Q: The site on this HIT domain-containing protein from Erysipelothrix mixes greasy side chains with charged ones and exposed loop backbone. How does a binder cover the nonpolar parts while leaving the polar groups with partners, or with water?

The target sequence is: MTLFQKIIDREIPAYIIYEDEFTLAFLDITQATPGHTLVIPKTPTTSFMSADTKTLAHVQSAAQIVAKRLQERLNVQDFNIISNSGPLAGQTVFHYHVHIIPRYSDKDLIIEHGSHADAIESIYQKISTNPK

The starting design, an 88-residue minibinder, is: SEIERRMEAFAAGLEENARALAEYLLEFIVLEVRRAKKAEAEGGKSAKEAREARRKAEKYFRFLKKYLASEEVENPEELYALVEEHMQ

Modelled complex:
């Protein structure tokens, strides 16, 4: 049982801002940017990769509702919507969740990445269902 | 502060199942204690905010103790002493 299940069951505190039959949304305690919110299904599943399609739809639908409220209440237009799947991607709680991170400038959240653009054709050949 | 650093270090050394929970609850405690102390330093109209923040910190501390006991964490008394000192 992860800490997110304890939040769902109200065993530990959270700043809950949205709830429906299938989902719960609460503030991420770190507040990467003001309004940083987590949206989770009430049904436990490890990550985006293991969630069934109904769970994905419920979570994304709730995420949109929450993001629109953040847009109105915090006067912010831009968001990162992120789900980390697995430890290499930064997942530390193994209960599927979507981060909603409001953006106020192009430097308030820094994501460092490499580039593998010159490998794009070989990657395409490996993963396409009908490569030409 | 040094006390906050020691609390964080203790939690970071816990096994995975207890570590995430301890870190989560400690963050709430630290935030509320900082709020309480800031409000107490301001005095006057902030006294109600200070009392409310301390009430929340105490509630979260009770949660922390309950859950660390249920996870059978070894020798949690060092952490509890740090939290108590921090809350003063």
């Amino acid at each position: 049982m992860t800490l997110f299940q304890k939040i769902i069951d109200r065993e530990i505190p959270a700043y809950i801002i949205y709830e429906d039959e299938f989902t719960l949304a609460f503030l991420d305690i770190t507040q990467a940017t003001p309004g940083h919110t987590l949206v989770i299904p009430k049904t436990p599943t490890t990550s985006f990769m293991s969630a069934d399609t109904k769970t994905l739809a419920h979570v994304q639908s709730a995420a949109q509702i929450v993001a629109k409220r953040l847009q109105e209440r915090l006067n912010v237009q831009d968001f990162n919507i992120i789900s980390n799947s697995g430890p290499l991607a930064g997942q530390t709680v193994f209960h599927y969740h979507v981060h909603i991170i409001p953006r106020y400038s192009d430097k308030d959240l820094i994501i460092e990445h490499g580039s593998h653009a010159d490998a794009i054709e070989s990657i395409y050949q490996k993963i396409s269902t009908n490569p030409k | 502060s040094e006390i906050e650093r020691r609390m964080e270090a203790f939690a970071a050394g816990l096994e995975e199942n207890a570590r995430a929970l301890a870190e989560y609850l400690l963050e709430f405690i630290v935030l509320e204690v900082r709020r309480a102390k800031k409000a107490e330093a301001e005095g006057g109209k902030s006294a109600k905010e200070a009392r409310e923040a301390r009430r929340k910190a105490e509630k979260y501390f009770r949660f922390l103790k309950k859950y660390l006991a249920s996870e059978e964490v070894e020798n949690p008394e060092e952490l509890y002493a740090l939290v108590e000192e921090h809350m003063q």

A: Every contact and outcome here is computed from predicted structures of the complex, and none is measured. At the start, the binder's second helix lies across the target's Leu3, Ile7, Ile12, Pro13, Tyr15 and Ile29, while its third helix meets Lys6, Glu11, Ile12 and Pro13. Each variant mutates the best design so far and is compared with it.

Q: What does Y24Q do, in the binder's second helix?

A: It makes binding less likely, by the model. Tyr24 rests against the target's Leu3, Ile7 and Ile12 and hydrogen-bonds to the backbone of Pro13. With glutamine there is no reliably placed complex, so this particular design may depend on the ring's broad contact.

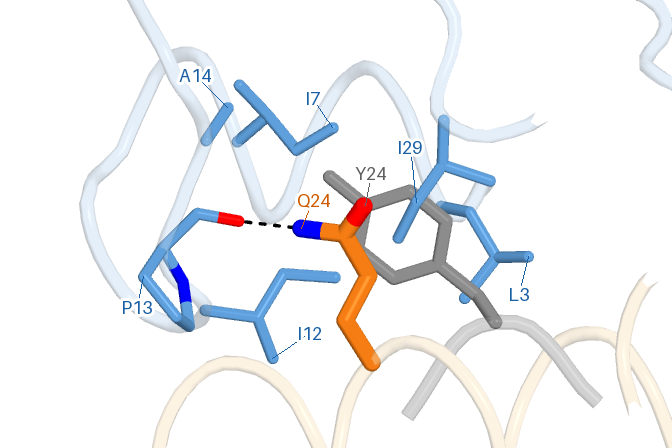
Y24Q, with the old side chain in gray, the new one in orange, and target residues including Leu3, Ile7, Ile12 and Pro13 in blue. These views use one predicted model apiece and draw its polar contacts as dashes; the discussion ignores those that don't recur across predictions.

Q: And L31W, further along that helix?

A: The model rates this variant less likely to bind. Leu31 lies against the target's Ile29. Tryptophan may be too bulky for the spot, but the binder's placement becomes too uncertain to tell.

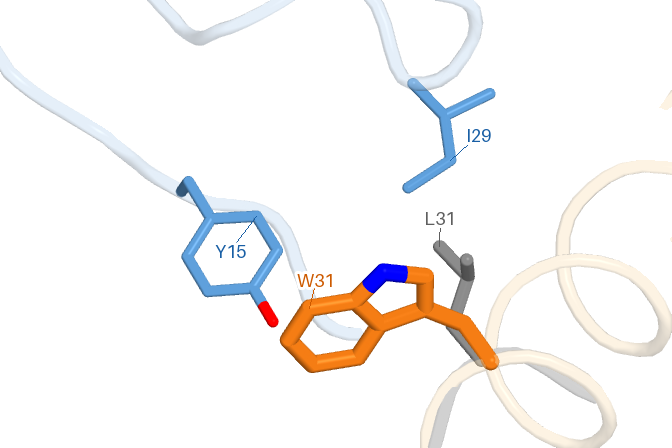
L31W, with the variant laid onto the earlier design's pose, beside target Tyr15 and Ile29.

Q: What about Y24F, which removes only the hydroxyl?

A: Binding is predicted to be less likely, and no dependable arrangement emerges. Phenylalanine keeps the ring but cannot hydrogen-bond to the backbone of target Pro13, which suggests that the polar tip of Tyr24 matters.

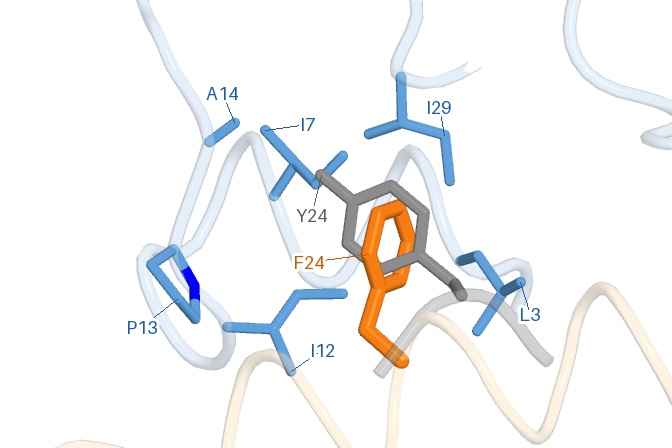
Y24F among target Leu3, Ile7, Ile12 and Pro13.

Q: How does E32T fare, also in the second helix?

A: It is about as likely to bind, by the model, and is not kept. Glu32 hydrogen-bonds to the target's Tyr15, whereas threonine makes no lasting contact. The binder's Arg35 bonds to Tyr15 instead and its Phe28 gains contact with target Ala14, which may offset the loss.

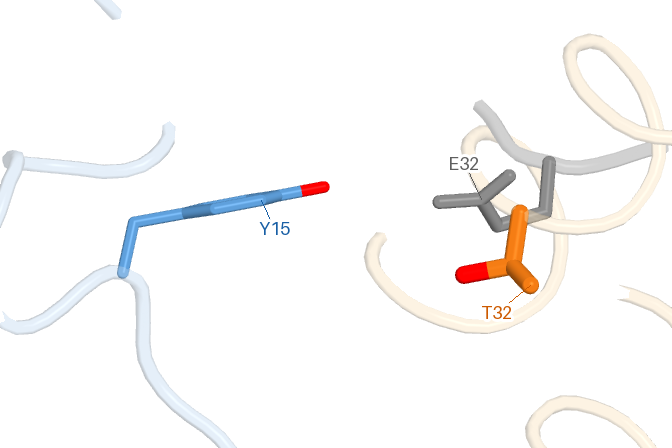
E32T next to target Tyr15.

Q: What happens with F28H?

A: The predicted chance of binding falls. Phe28, in the second helix, sits against the target's Tyr15 and Ile29. A smaller, more polar ring probably suits those neighbours less well, though there is no trustworthy complex to inspect.

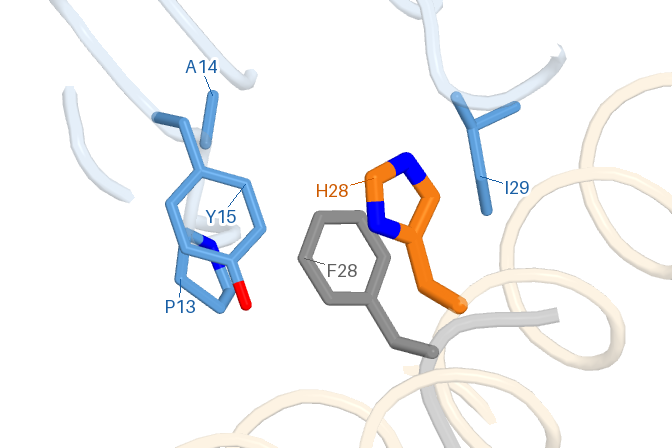
F28H with target Pro13, Ala14, Tyr15 and Ile29.

Q: Over in the third helix, what does F63T do?

A: This variant is far more likely to bind, by the model, and becomes the best design so far. Phe63 leans on the target's Pro13, while threonine only grazes Glu11 and Ile12. Those contacts don't explain the gain. Perhaps the large ring hinders the seating of the rest of the binder.

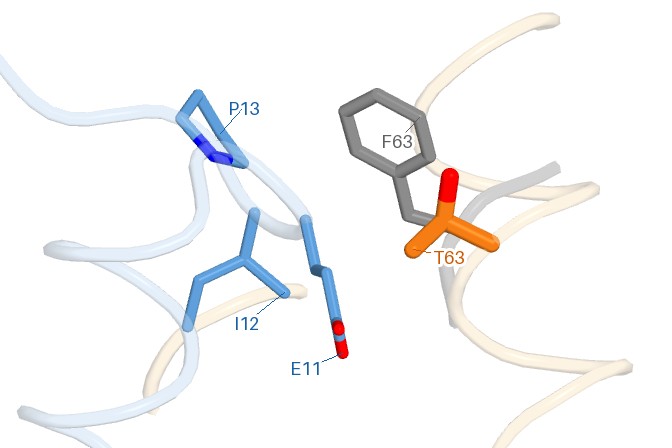
F63T near target Glu11, Ile12 and Pro13.

Q: With Thr63 carried forward, what about L25W?

A: Binding becomes far less likely in the model. Leu25, in the second helix, fits against the target's Ile12 and Pro13, and with tryptophan the binder finds no convincing position. The space beside that loop is plausibly too tight for a double ring.

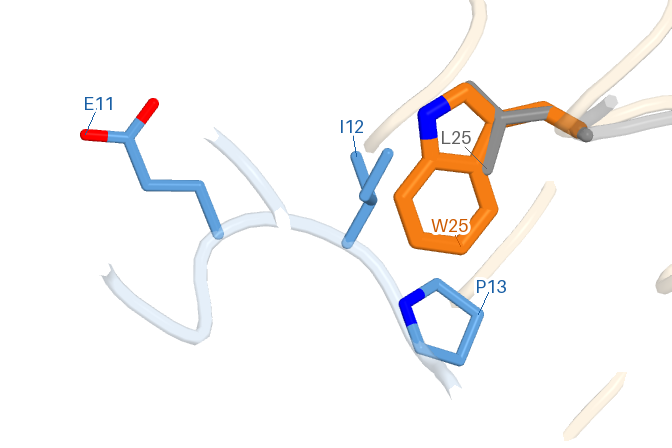
L25W, with the variant superimposed on the earlier design's pose, beside target Glu11, Ile12 and Pro13.

Q: E27F swaps a charge for a ring in the second helix. What follows?

A: The model finds it more likely to bind, so it joins F63T in the best design so far. Both side chains touch the target's Ile29, but phenylalanine is presumably a better partner for that hydrocarbon than a carboxylate is. Elsewhere, binder Leu21 gains target Leu3 and binder Tyr24 gains Ile29, while binder Leu25 loses target Pro13 and binder Phe28 loses Ile29.

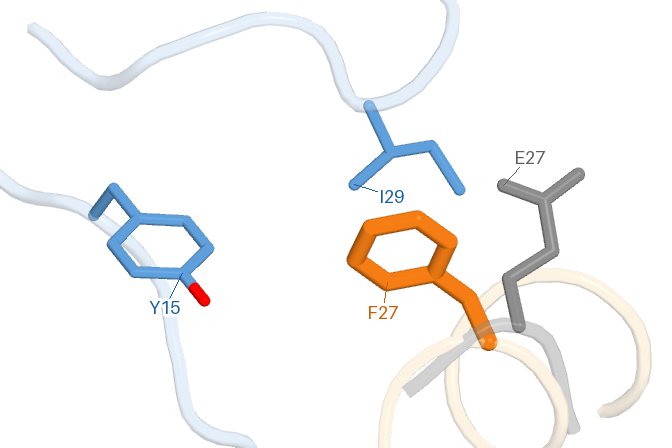
E27F beside target Tyr15 and Ile29.

Q: What does Y67F do, in the third helix?

A: The modelled likelihood of binding is about the same, and tyrosine stays. Phenylalanine still lies against the target's Lys6 and Ile12 but gives up the hydrogen bond to Glu11. That bond appears dispensable here.

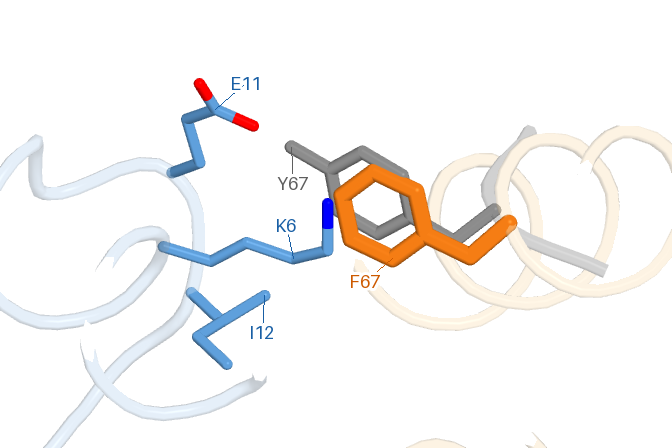
Y67F with target Lys6, Glu11 and Ile12.

Q: And if F27M accompanies Y67F?

A: Together they leave the design far less likely to bind, by the model. Met27 still touches the target's Ile29, but Phe67 has no consistent contact, and binder Leu21 trades target Leu3 for Ile12. Since Y67F alone changes little, the cost seems to come from methionine or from the combination.

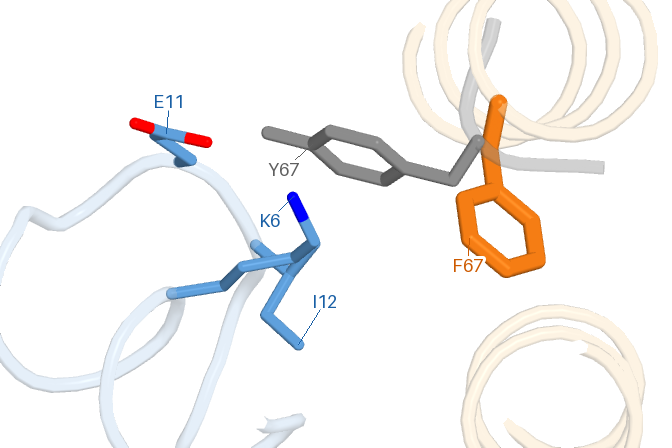
Y67F, one of the paired mutations, near target Lys6, Glu11 and Ile12.

Q: How does L31W behave now that Phe27 and Thr63 are present?

A: It again lowers the predicted likelihood of binding. In this design Leu31 only brushes the target's Tyr15, and tryptophan does no more. The extra bulk adds no contact, though that doesn't account for the decline.

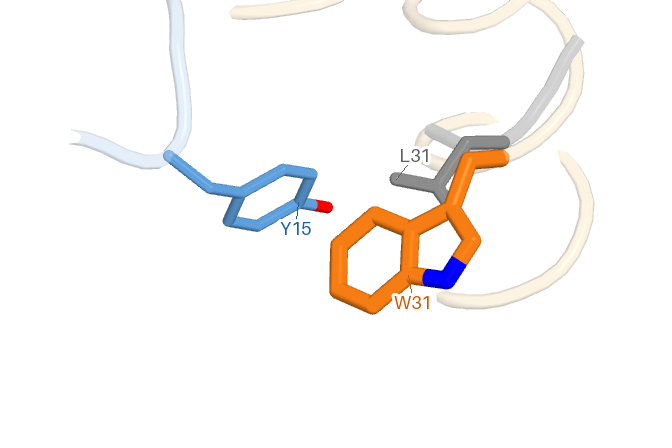
L31W next to target Tyr15.

Q: What comes of Y67Q?

A: By the model, it is far less likely to bind. Glutamine holds none of tyrosine's contacts with the target's Lys6, Glu11 and Ile12, and the binder shifts on the target. Position 67 may help fix how the third helix sits.

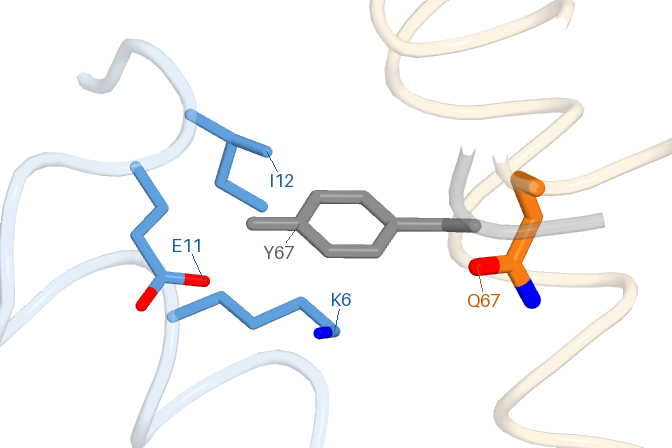
Y67Q alongside target Lys6, Glu11 and Ile12.

Q: What about N17V, in the second helix, together with Y67W?

A: The pair makes binding less likely in the prediction. Asn17 skims the target's Met1, Thr2 and Leu3, and valine loses that light touch. Trp67 keeps target Lys6 but loses Ile12 and Glu11, while binder Phe28 regains target Ile29. Either mutation, or both, could be responsible.

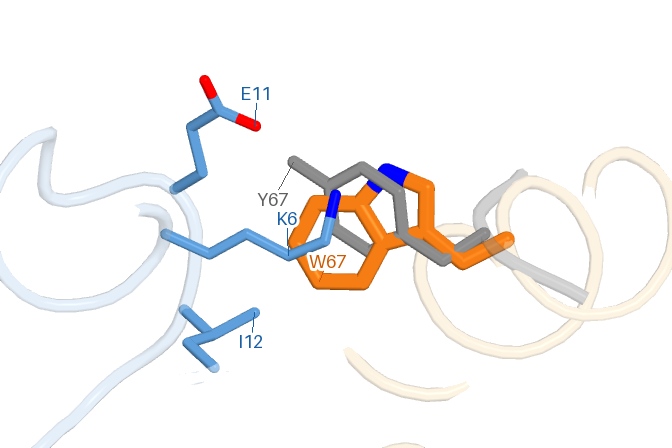
Y67W with target Lys6, Glu11 and Ile12.

Q: Y67D puts a negative charge there. How does that compare?

A: It comes out about level in predicted likelihood of binding and is not adopted. Aspartate loses the target's Ile12 and Glu11 but stays against Lys6 and forms a salt bridge with it. The charge pair may make up for the missing ring.

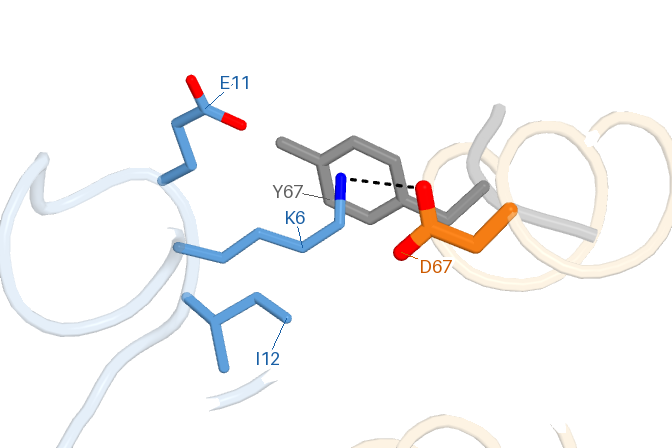
Y67D near target Lys6, Glu11 and Ile12.

Q: And Y67E, one carbon longer?

A: The model sees binding as roughly equally likely, so Tyr67 remains. Glutamate also touches the target's Lys6 and forms a salt bridge, although it sits near the like charge of Glu11. Every tolerated replacement here keeps Lys6 and adds either contact with Ile12 or a salt bridge.

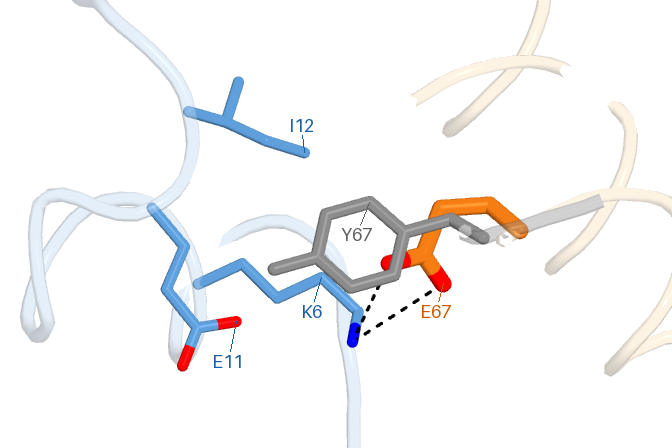
Y67E beside target Lys6, Glu11 and Ile12.

Q: Back in the second helix, what does F28M do?

A: That variant is less likely to bind, by the model. Phe28 now spans the target's Pro13 and Tyr15, and methionine keeps only Tyr15. A flexible chain seems to cover this stretch less well than a flat ring.

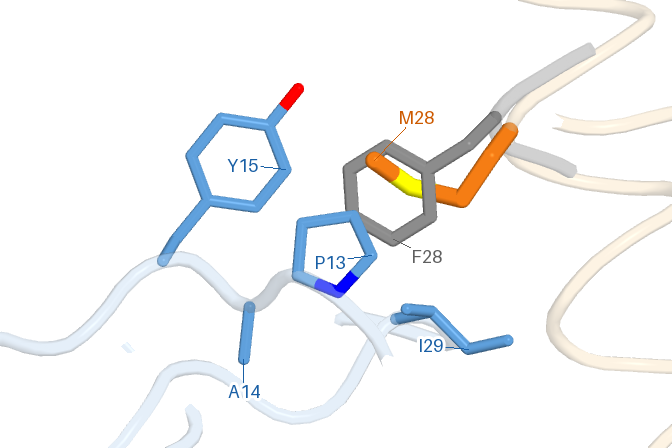
F28M among target Pro13, Ala14, Tyr15 and Ile29.

Q: What about a branched side chain, F28I?

A: Predicted binding is less likely here too. Isoleucine keeps the target's Pro13 and loses Tyr15, and a new hydrogen bond from binder Asn17 to the backbone of target Met1 does not make up the difference. Being nonpolar is apparently not enough at position 28.

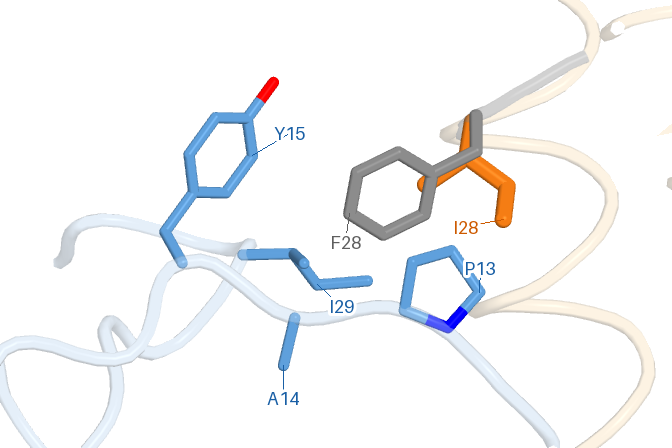
F28I with target Pro13, Ala14, Tyr15 and Ile29.

Q: How do Y24R and F28H fare together?

A: They reduce the modelled chance of binding. Arg24 keeps tyrosine's nonpolar partners, adds the target's Phe26, and bonds to the backbone of target Leu27 in place of Pro13. His28 still touches target Pro13 and Tyr15 and bonds to the Pro13 backbone, while binder Ala20 gains target Leu3. The contacts alone don't explain the drop. Burying a charge and a polar ring may be costly, but the two effects can't be separated.

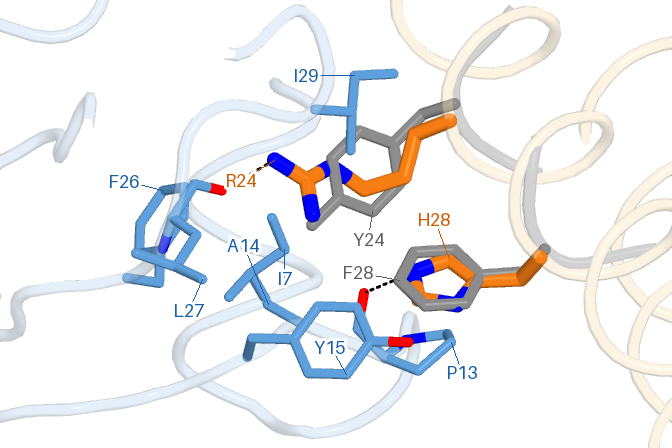
Y24R and F28H amid target residues including Pro13, Tyr15, Phe26 and Leu27.

Q: And E16P with Y24Q, both in the second helix?

A: This variant is far more likely to bind, by the model, and both mutations are kept. Glu16 rests on the target's Phe94, whereas proline only just reaches Thr92. Gln24 gives up target Ile7 and Ile29 but retains Leu3, Ile12 and the hydrogen bond to the Pro13 backbone. The binder's Ala20 gains target Leu3, and its Phe28 gains target Ala14.

Proline may reshape the early part of the helix, and the smaller glutamine may let it settle closer. Neither can take the credit alone: Y24Q by itself does worse in the starting design, and here it has Pro16, Phe27 and Thr63 for company.

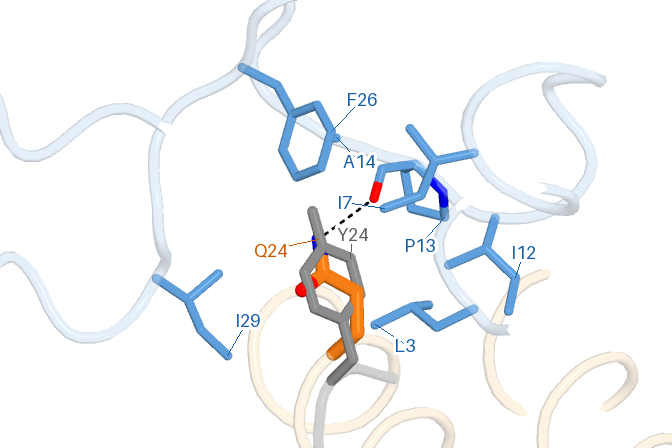
Y24Q with target residues including Leu3, Ile7, Ile12, Pro13 and Ile29.

Q: Which design ranks highest overall?

A: The one carrying E16P, Y24Q, E27F and F63T. By the model it is far more likely to bind than the start, and its interface is predicted with confidence.

Its sequence is: SEIERRMEAFAAGLEPNARALAEQLLFFIVLEVRRAKKAEAEGGKSAKEAREARRKAEKYFRTLKKYLASEEVENPEELYALVEEHMQ

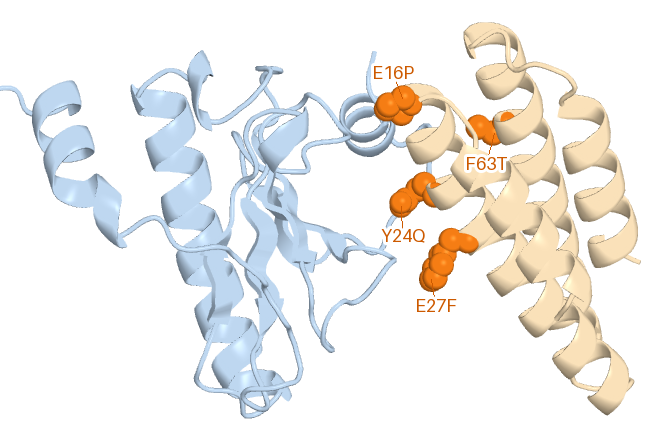
The whole final complex, with the target in pale blue, the binder in pale orange, and the side chains that differ from the start as orange spheres.

Q: So what does this target want from a binder?

A: The predictions favor a mostly nonpolar second helix with closely matched side-chain sizes. The binder's Ala20, Leu21 and Leu25 cover the target's Leu3, Lys6 and Ile12. Phenylalanine is preferred at binder position 27, against target Tyr15 and Ile29, and at position 28, across target Pro13, Ala14 and Tyr15. Position 24 does best with a side chain that hydrogen-bonds to the target's Pro13 backbone: tyrosine in the starting design, or glutamine alongside the other final mutations, including Pro16.

On the third helix, Tyr60 covers target Pro13, and small threonine is favored over phenylalanine at 63. Position 67 appears to need a hold on target Lys6, through either a ring that also reaches Ile12 or an acid that pairs with the charge.

The predictions argue against tryptophan at binder positions 25 and 31, phenylalanine at 24, histidine, methionine or isoleucine at 28, and glutamine at 67. They also favor judging each mutation in its setting, since one that does poorly in one design can belong to a much higher-ranked combination in another.